# Design review: a minibinder for a bacterial PAS domain

This site on a bacterial PAS domain-containing protein poses a mixed chemical problem. Acidic loops and exposed backbone groups lie beside nonpolar side chains, so a binder must cover greasy surface while replacing the hydrogen bonds that polar groups would otherwise make with water.

Target sequence: MGTVKEAGDPRVRMWAPVGQAIALLLGPYAEVVLHDPDTDCILAIWHPMTAREPGDPSLLGELDALDPSARDVFGPYEKLLADGRRLSSVSAVLRGPDGGATAVLCVNLDRTPLEQAAAVLSAFGAPSAARPQPFSSRTGTSRSSTLSAPTCAMAAVRWSG

Starting binder sequence: SLRVRTAAEEARMLAVVKKAHRHRREARARGITDREARRRFVRAQLSPEELEILRDARHRIPQ

This is the structural model for those sequences.
């Protein structure tokens, strides 16, 4: 469960299950933050990426420049943190019946491990292009009568290039 | 287009974001209830350089 500052706050009661569901689905790679735009402070946070907790400043940058009359959901946009982590982030402005923003829900997804895994996979070649040859040991005489295992081959694709 | 910031650049950006936070709270304490009026109040307290830094911060810190 994430942490909340005011468990009795109606906004927390309404929206914390949504924040928790997103955090559970995406696991430790997603920080979810529920903000109070009137006080500019965090109401609830799951999987914090920094040492933030409820009651801390929201530090929303120019998020207030979002046009509340035009759309409610913003992003995804890329972030690059000082420690090198790359995020993909979205924000949802949650409005009351009068259209006024009562909360903002932000999701910050750390894509760094995914990008690192993709880079490793690319280093082993394009999926459709190569099949490595099996490593052949010498046919030595040494022994073998050999068995020919057929084919295996595993993966040993013969690349003629 | 995003590049890793130096420690000095990061510290400057965080200071500007915290300055904006303080002015948002000041506007609320002065009774400015309209969200656009609060935004205008905050922007009036910042230099053009600080406004550019604030605009870029959404790409540099988790929200």
């Amino acid at each position: 469960m994430g942490t909340v500052k005011e468990a009795g706050d109606p906004r927390v009661r309404m929206w914390a299950p949504v924040g928790q569901a997103i955090a559970l689905l995406l696991g430790p790679y997603a920080e979810v933050v529920l903000h109070d735009p009137d006080t500019d402070c965090i109401l609830a946070i799951w999987h914090p990426m920094t040492a933030r907790e409820p009651g801390d400043p929201s530090l929303l940058g120019e998020l207030d420049a979002l046009d509340p009359s035009a759309r409610d959901v913003f992003g995804p946009y890329e972030k690059l943190l000082a420690d090198g982590r790359r995020l993909s982030s979205v924000s949802a402005v949650l409005r009351g019946p009068d259209g006024g923003a009562t909360a903002v829900l932000c999701v910050n997804l750390d894509r760094t491990p995914l990008e690192q895994a993709a880079a490793v996979l690319s280093a082993f070649g394009a999926p459709s292009a190569a099949r490595p040859q099996p490593f052949s040991s010498r046919t030595g005489t040494s022994r073998s009568s050999t068995l020919s295992a057929p084919t295996c081959a595993m993966a040993a694709v013969r690349w003629s290039g | 287009s995003l590049r890793v910031r130096t420690a000095a650049e990061e510290a400057r950006m965080l200071a500007v974001v915290k300055k904006a936070h303080r002015h948002r709270r000041e506007a609320r304490a002065r009774g400015i209830t309209d969200r656009e009026a609060r935004r205008r109040f905050v922007r009036a307290q910042l230099s053009p350089e600080e406004l550019e830094i604030l605009r870029d911060a959404r790409h540099r810190i988790p929200q």

The binder has 63 residues, forming three helices with a loop at each end. Every structure described here, like every gain, loss or lack of change, is a computational estimate rather than a measurement. Each round is compared with the parent sequence, the best design up to that point.

## Round 1: Arg28Lys

Arg28, in the binder's first helix, rests against target Asp38 and Thr39. With lysine there, the modelled interaction gets weaker, and the parent sequence stays. Lys28 only grazes target Thr39, suggesting that arginine's reach and flat guanidinium group cover this loop better.

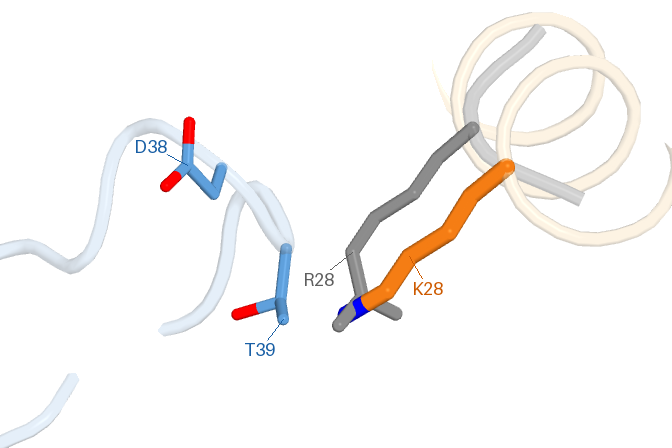
Arg28Lys beside target Asp38 and Thr39, with the old side chain gray, the new one orange and target residues blue. These views use one predicted model apiece and draw its polar contacts as dashes; only those that persist from model to model count as bonds in the text.

## Round 2: His21Lys and Arg39Val

In the binder's first helix, His21 hydrogen-bonds to target Asp40 and touches Pro57, while in its second helix Arg39 forms a salt bridge with target Glu62. The pair of mutations weakens the modelled interaction and is dropped. The variant cannot be placed reliably on the target, so contacts cannot say which mutation is responsible.

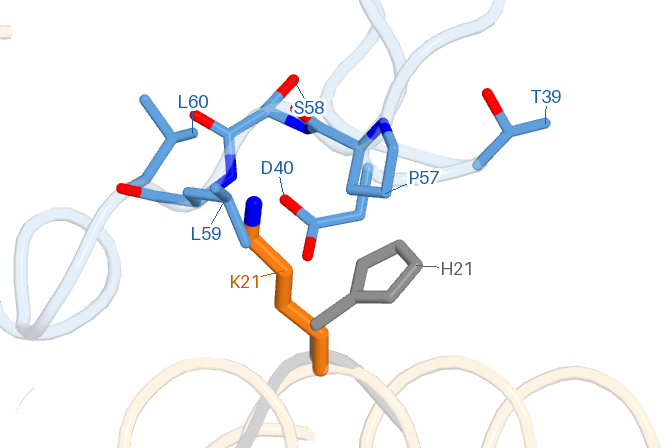
His21Lys, laid onto the parent's pose, near target Thr39, Asp40 and Pro57.

## Round 3: Ile61Pro

Ile61, in the binder's C-terminal loop, hydrogen-bonds through its backbone to target Lys79. The modelled interaction is weaker with proline, so isoleucine stays. No reliable pose emerges, but proline lacks an amide hydrogen and restricts the backbone, either of which could disturb this loop.

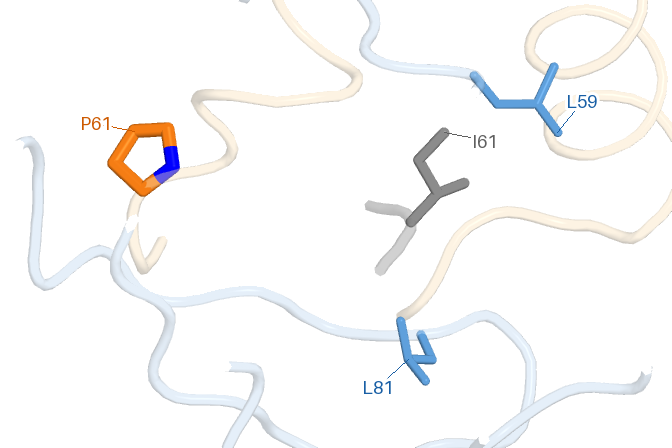
Ile61Pro, laid onto the parent's pose, near target Leu59 and Leu81.

## Round 4: Arg5Leu

Arg5, in the binder's N-terminal loop, has no lasting contact with the target. Leucine makes the modelled interaction much stronger and enters the parent sequence. Leu5 itself only brushes target Ala82, but binder Val4 now meets that alanine and binder Pro62 reaches target Leu87. A nonpolar residue may help the loop settle, although these contacts hardly explain so large a gain.

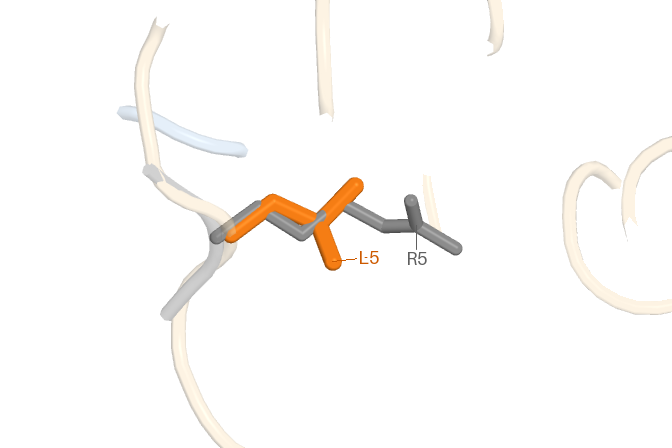
Arg5Leu, with the old binder laid onto the new pose and no target residue near enough to draw.

## Round 5: Arg39His

In the current parent sequence, binder Arg39 forms a salt bridge with target Asp64. Histidine leaves the modelled interaction about the same and is not adopted. It merely skims target Glu62, Leu63 and Asp64, so the salt bridge appears dispensable, perhaps because water competes for both charges.

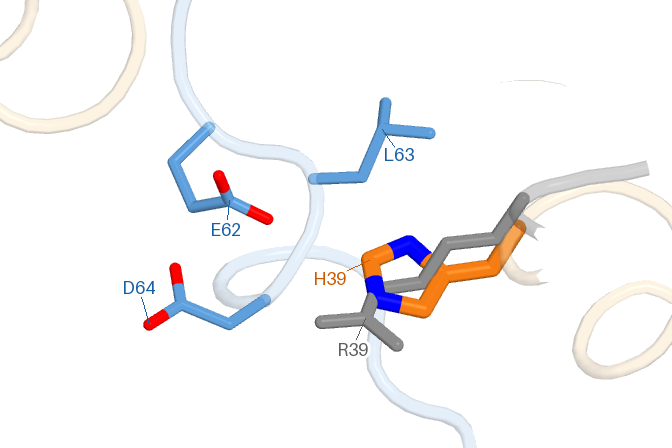
Arg39His beside target Glu62, Leu63 and Asp64.

## Round 6: Pro62Tyr

Pro62, near the binder's C-terminus, nestles against target Leu81 and Leu87. The modelled interaction becomes much weaker with tyrosine, and proline is retained. Tyr62 makes only glancing contact with target Arg52, Ser58 and Lys79. Binder Arg58 loses target Tyr77 and Lys79, and binder Val4 loses target Ala82. Compact, rigid proline probably both fits the leucines and positions its neighbors.

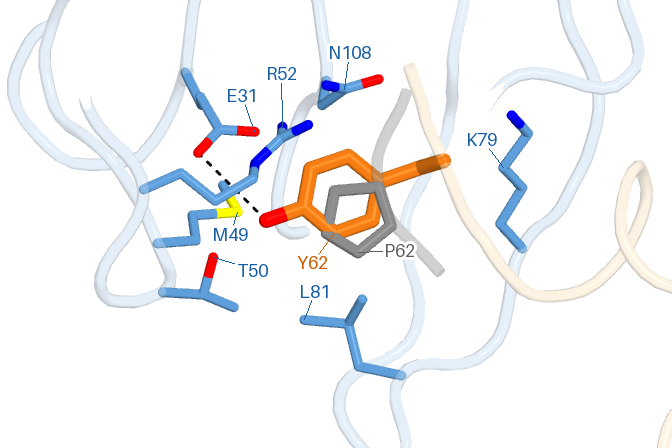
Pro62Tyr among target residues including Thr50, Arg52, Lys79 and Leu81.

## Round 7: Val4Ile

Val4, in the binder's N-terminal loop, lies against target Leu80 and Ala82. Isoleucine makes little difference to the modelled interaction, so valine stays. Ile4 keeps both contacts and adds target Gly84, suggesting room for an extra carbon but little reward for it.

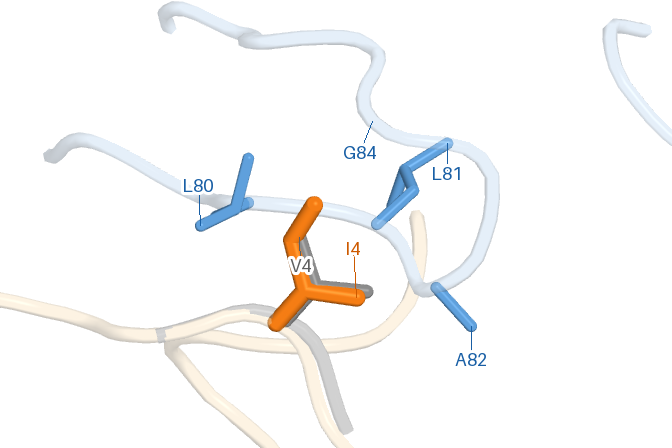
Val4Ile beside target Leu80, Leu81, Ala82 and Gly84.

## Round 8: Arg38Lys

From the binder's second helix, Arg38 forms a salt bridge with target Asp38. The modelled interaction holds steady with lysine, and the parent sequence is unchanged. Lys38 instead hydrogen-bonds to that aspartate's backbone, which may compensate for the lost bridge.

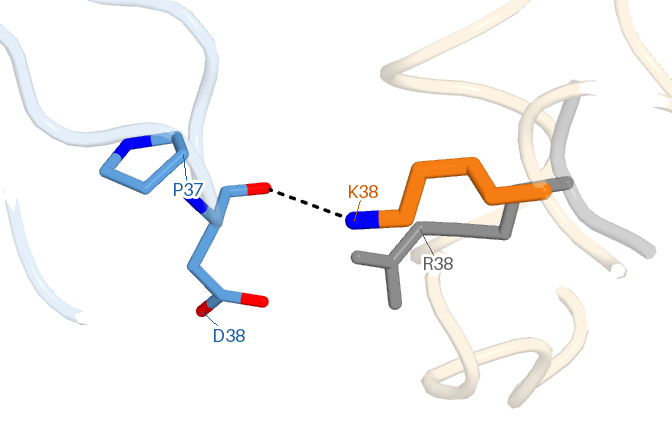
Arg38Lys beside target Pro37 and Asp38.

## Round 9: Arg24Trp

Arg24, in the binder's first helix, pairs its charge with target Asp40. With tryptophan the modelled interaction gets stronger, and the mutation is carried forward. Trp24 hydrogen-bonds to the backbone of target Pro37 and Asp38. Binder His21 gains contact with target Leu59, binder Arg25 with target Thr39, and binder Arg28 forms a salt bridge with target Asp38, though some C-terminal contacts lapse. The indole may seat the helix better against this acidic loop.

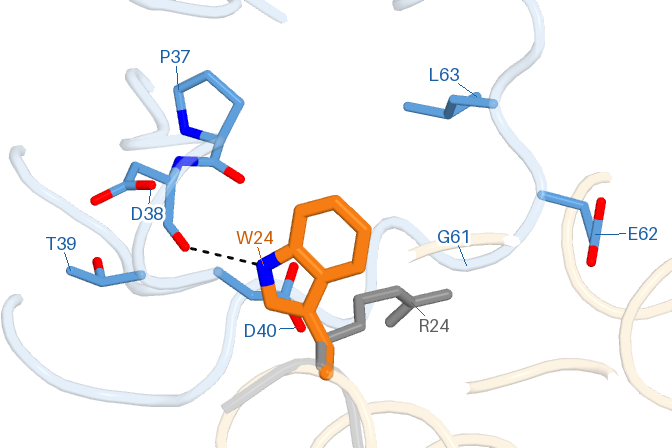
Arg24Trp with target Pro37 to Asp40 and Gly61 to Leu63.

## Round 10: Glu10His and Arg38His

Glu10, in the binder's first helix, touches target Ala82, while binder Arg38 engages both the backbone and the carboxylate of target Asp38. Together the mutations give a weaker modelled interaction, and neither is kept. His10 preserves its contact, but His38 finds no steady partner, the pose shifts, and binder Arg28 loses its salt bridge. Binder Arg35 pairs with target Asp38 instead. Losing Arg38 is a plausible cause, though it is not isolated.

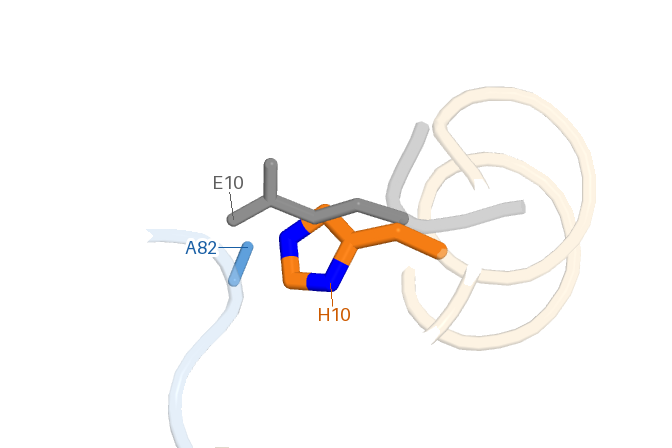
Glu10His beside target Ala82.

## Round 11: Trp24His

Binder Trp24 hydrogen-bonds to the target backbone at Pro37 and Asp38. Histidine weakens the modelled interaction, so tryptophan remains. His24 still bonds to target Asp38 and touches Asp40, but binder Arg25 loses its hold on target Thr39. The larger ring seems to support neighboring contacts as well as donate a hydrogen bond.

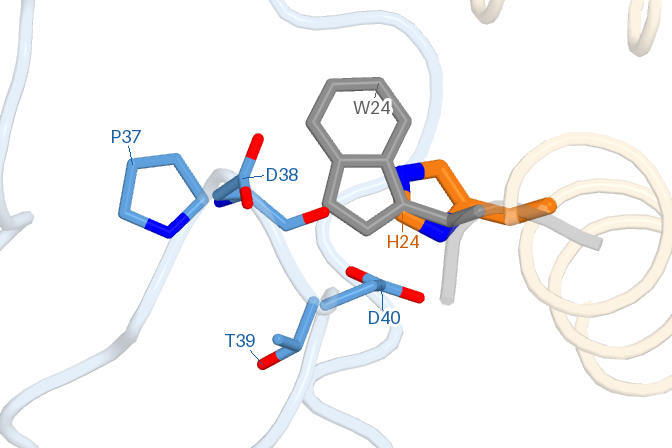
Trp24His beside target Pro37, Asp38, Thr39 and Asp40.

## Round 12: Arg35Lys

Arg35, in the binder's second helix, leans on target Pro37 and hydrogen-bonds to the target backbone there and at Ala101. The modelled interaction is essentially unchanged, and lysine is not adopted. Lys35 keeps only the Ala101 bond, implying that the proline contact adds little.

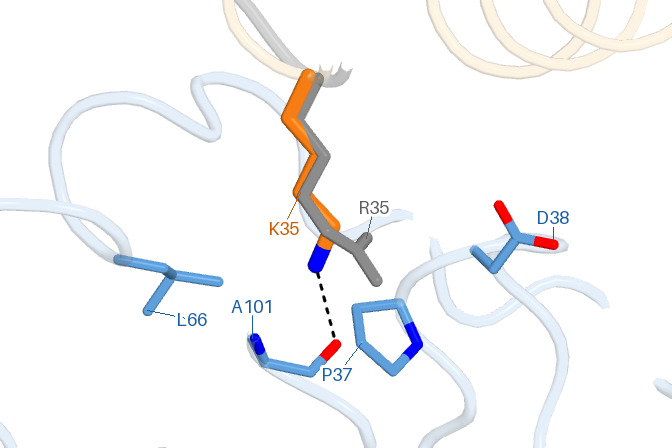
Arg35Lys with target Pro37, Asp38, Leu66 and Ala101.

## Round 13: Gln63Ile

The binder's terminal Gln63 hydrogen-bonds to target Lys79, to the backbone of target Leu59 and, through its own backbone, to target His35. Isoleucine gives a comparable modelled interaction, so glutamine stays. Ile63 retains the His35 bond and lies against target Leu60, Leu63 and Cys106, apparently an even trade of polar for nonpolar contact.

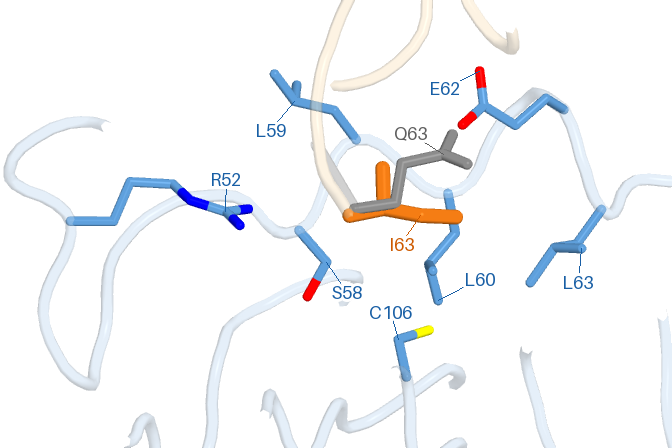
Gln63Ile among target residues including Leu59, Leu60, Leu63 and Cys106.

## Round 14: Leu5Ile and His21Tyr

Binder Leu5 grazes target Ala82, while binder His21 hydrogen-bonds to the side chain and backbone of target Asp40 and touches Pro57 and Leu59. A much weaker modelled interaction results, and both mutations are discarded. Ile5 makes the same light contact. Tyr21 still meets target Asp40 and Pro57 but without the hydrogen bonds, and binder Arg25 and Arg28 lose contacts nearby. This points toward the tyrosine, although a cost from isoleucine cannot be excluded.

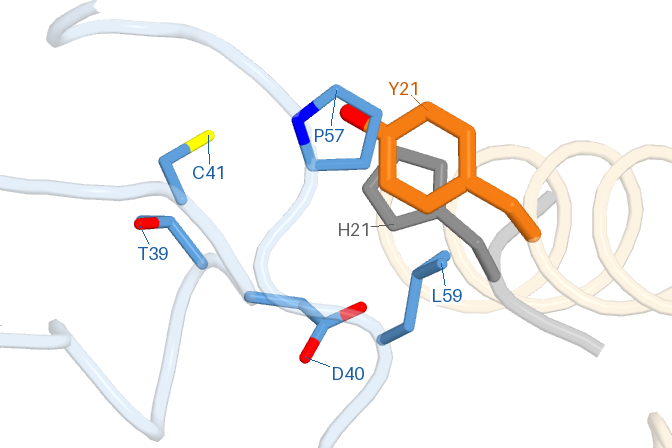
His21Tyr with target Thr39, Asp40, Cys41, Pro57 and Leu59.

## Round 15: His21Arg and Gln63Ile

Binder His21 engages target Asp40, Pro57 and Leu59, and binder Gln63 bonds to target His35, Leu59 and Lys79. The modelled interaction gets weaker, leaving the parent sequence in place. In a shifted pose, Arg21 touches only target Pro57, while Ile63 keeps its backbone bond and meets target Leu60 and Cys106. Because Gln63Ile alone is neutral, His21Arg is the likely cause: positive charge apparently cannot replace histidine's fit beside the aspartate.

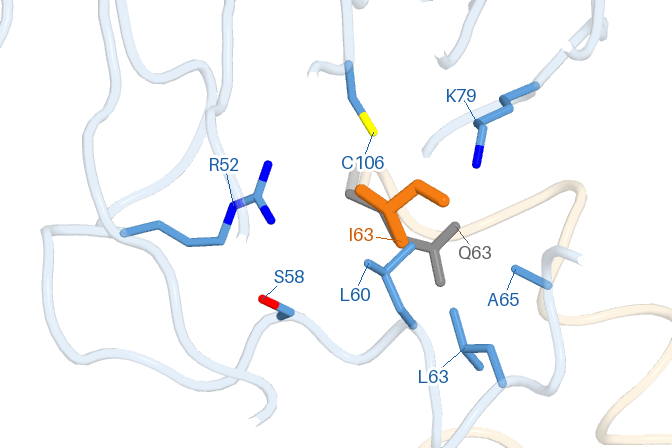
Gln63Ile among target residues including Leu60, Lys79 and Cys106.

## Round 16: Ile61Leu

Binder Ile61 contacts target Lys79 through a backbone hydrogen bond. Leucine has little effect on the modelled interaction and is not carried forward. The bond survives while contacts elsewhere rearrange. Taken with the proline variant, this suggests that backbone geometry matters more here than side-chain branching.

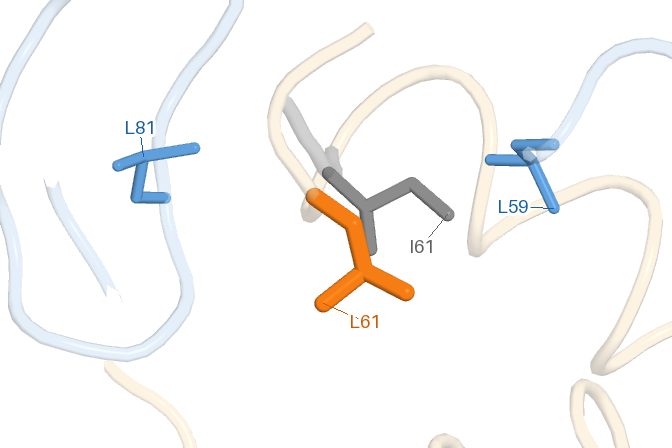
Ile61Leu beside target Leu59 and Leu81.

## Round 17: Leu5Met and Arg25Leu

Binder Leu5 lightly touches target Ala82, and Arg25, in the binder's first helix, rests on target Thr39 and bonds to its backbone. The modelled interaction grows stronger, and both mutations are kept. Met5 lies against target Ala82 with a backbone-to-backbone hydrogen bond, while Leu25 covers target Thr39 without the former bond. The pose shifts: binder Val4 moves to target Asp83, and binder His21 bonds to the target Thr39 backbone. Flexible methionine may let its loop approach more closely, but neither mutation can be credited alone.

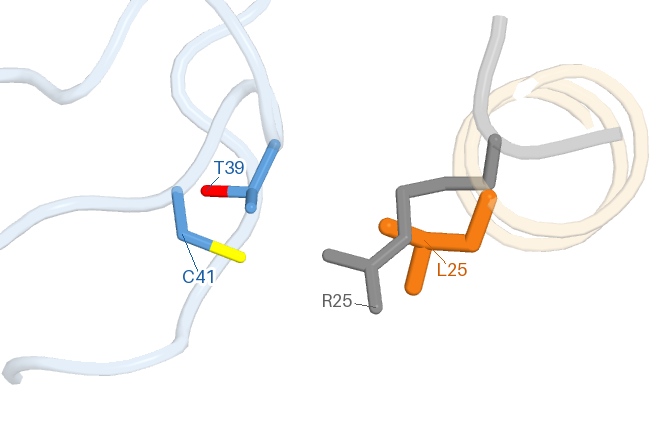
Arg25Leu beside target Thr39 and Cys41.

## What this target wants from a binder

The round 17 variant ranks best overall. It carries Arg5Met, Arg24Trp and Arg25Leu relative to the start, and its modelled interaction is much stronger, with a confidently predicted interface.

Best sequence: SLRVMTAAEEARMLAVVKKAHRHWLEARARGITDREARRRFVRAQLSPEELEILRDARHRIPQ

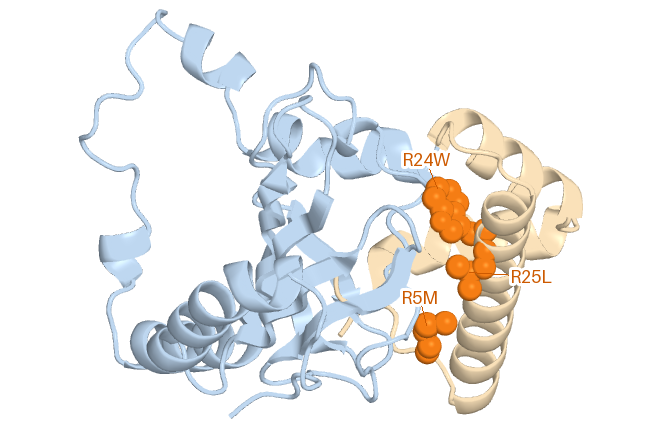
The whole final complex, with the target pale blue, the binder pale orange and side chains that differ from the start as orange spheres.

Against the target's Pro37 to Asp40 loop, the predictions favor binder histidine at 21, tryptophan at 24 and arginine at 28, with arginine or lysine at 35 and 38. Shape and hydrogen bonds to the target backbone appear to count at least as much as charge. Near target Leu80 to Leu87, they favor a nonpolar binder residue at 5 (leucine, or methionine together with Leu25), compact proline at 62, and a backbone at 61 that can bond to target Lys79. Binder positions 4, 39 and 63 tolerate the single mutations tried.

The predictions argue against proline at 61, tyrosine at 62, and shortening Trp24 to histidine or Arg28 to lysine. Replacing His21, or placing histidine at 38, also looks unfavorable, though that evidence comes only from paired mutations.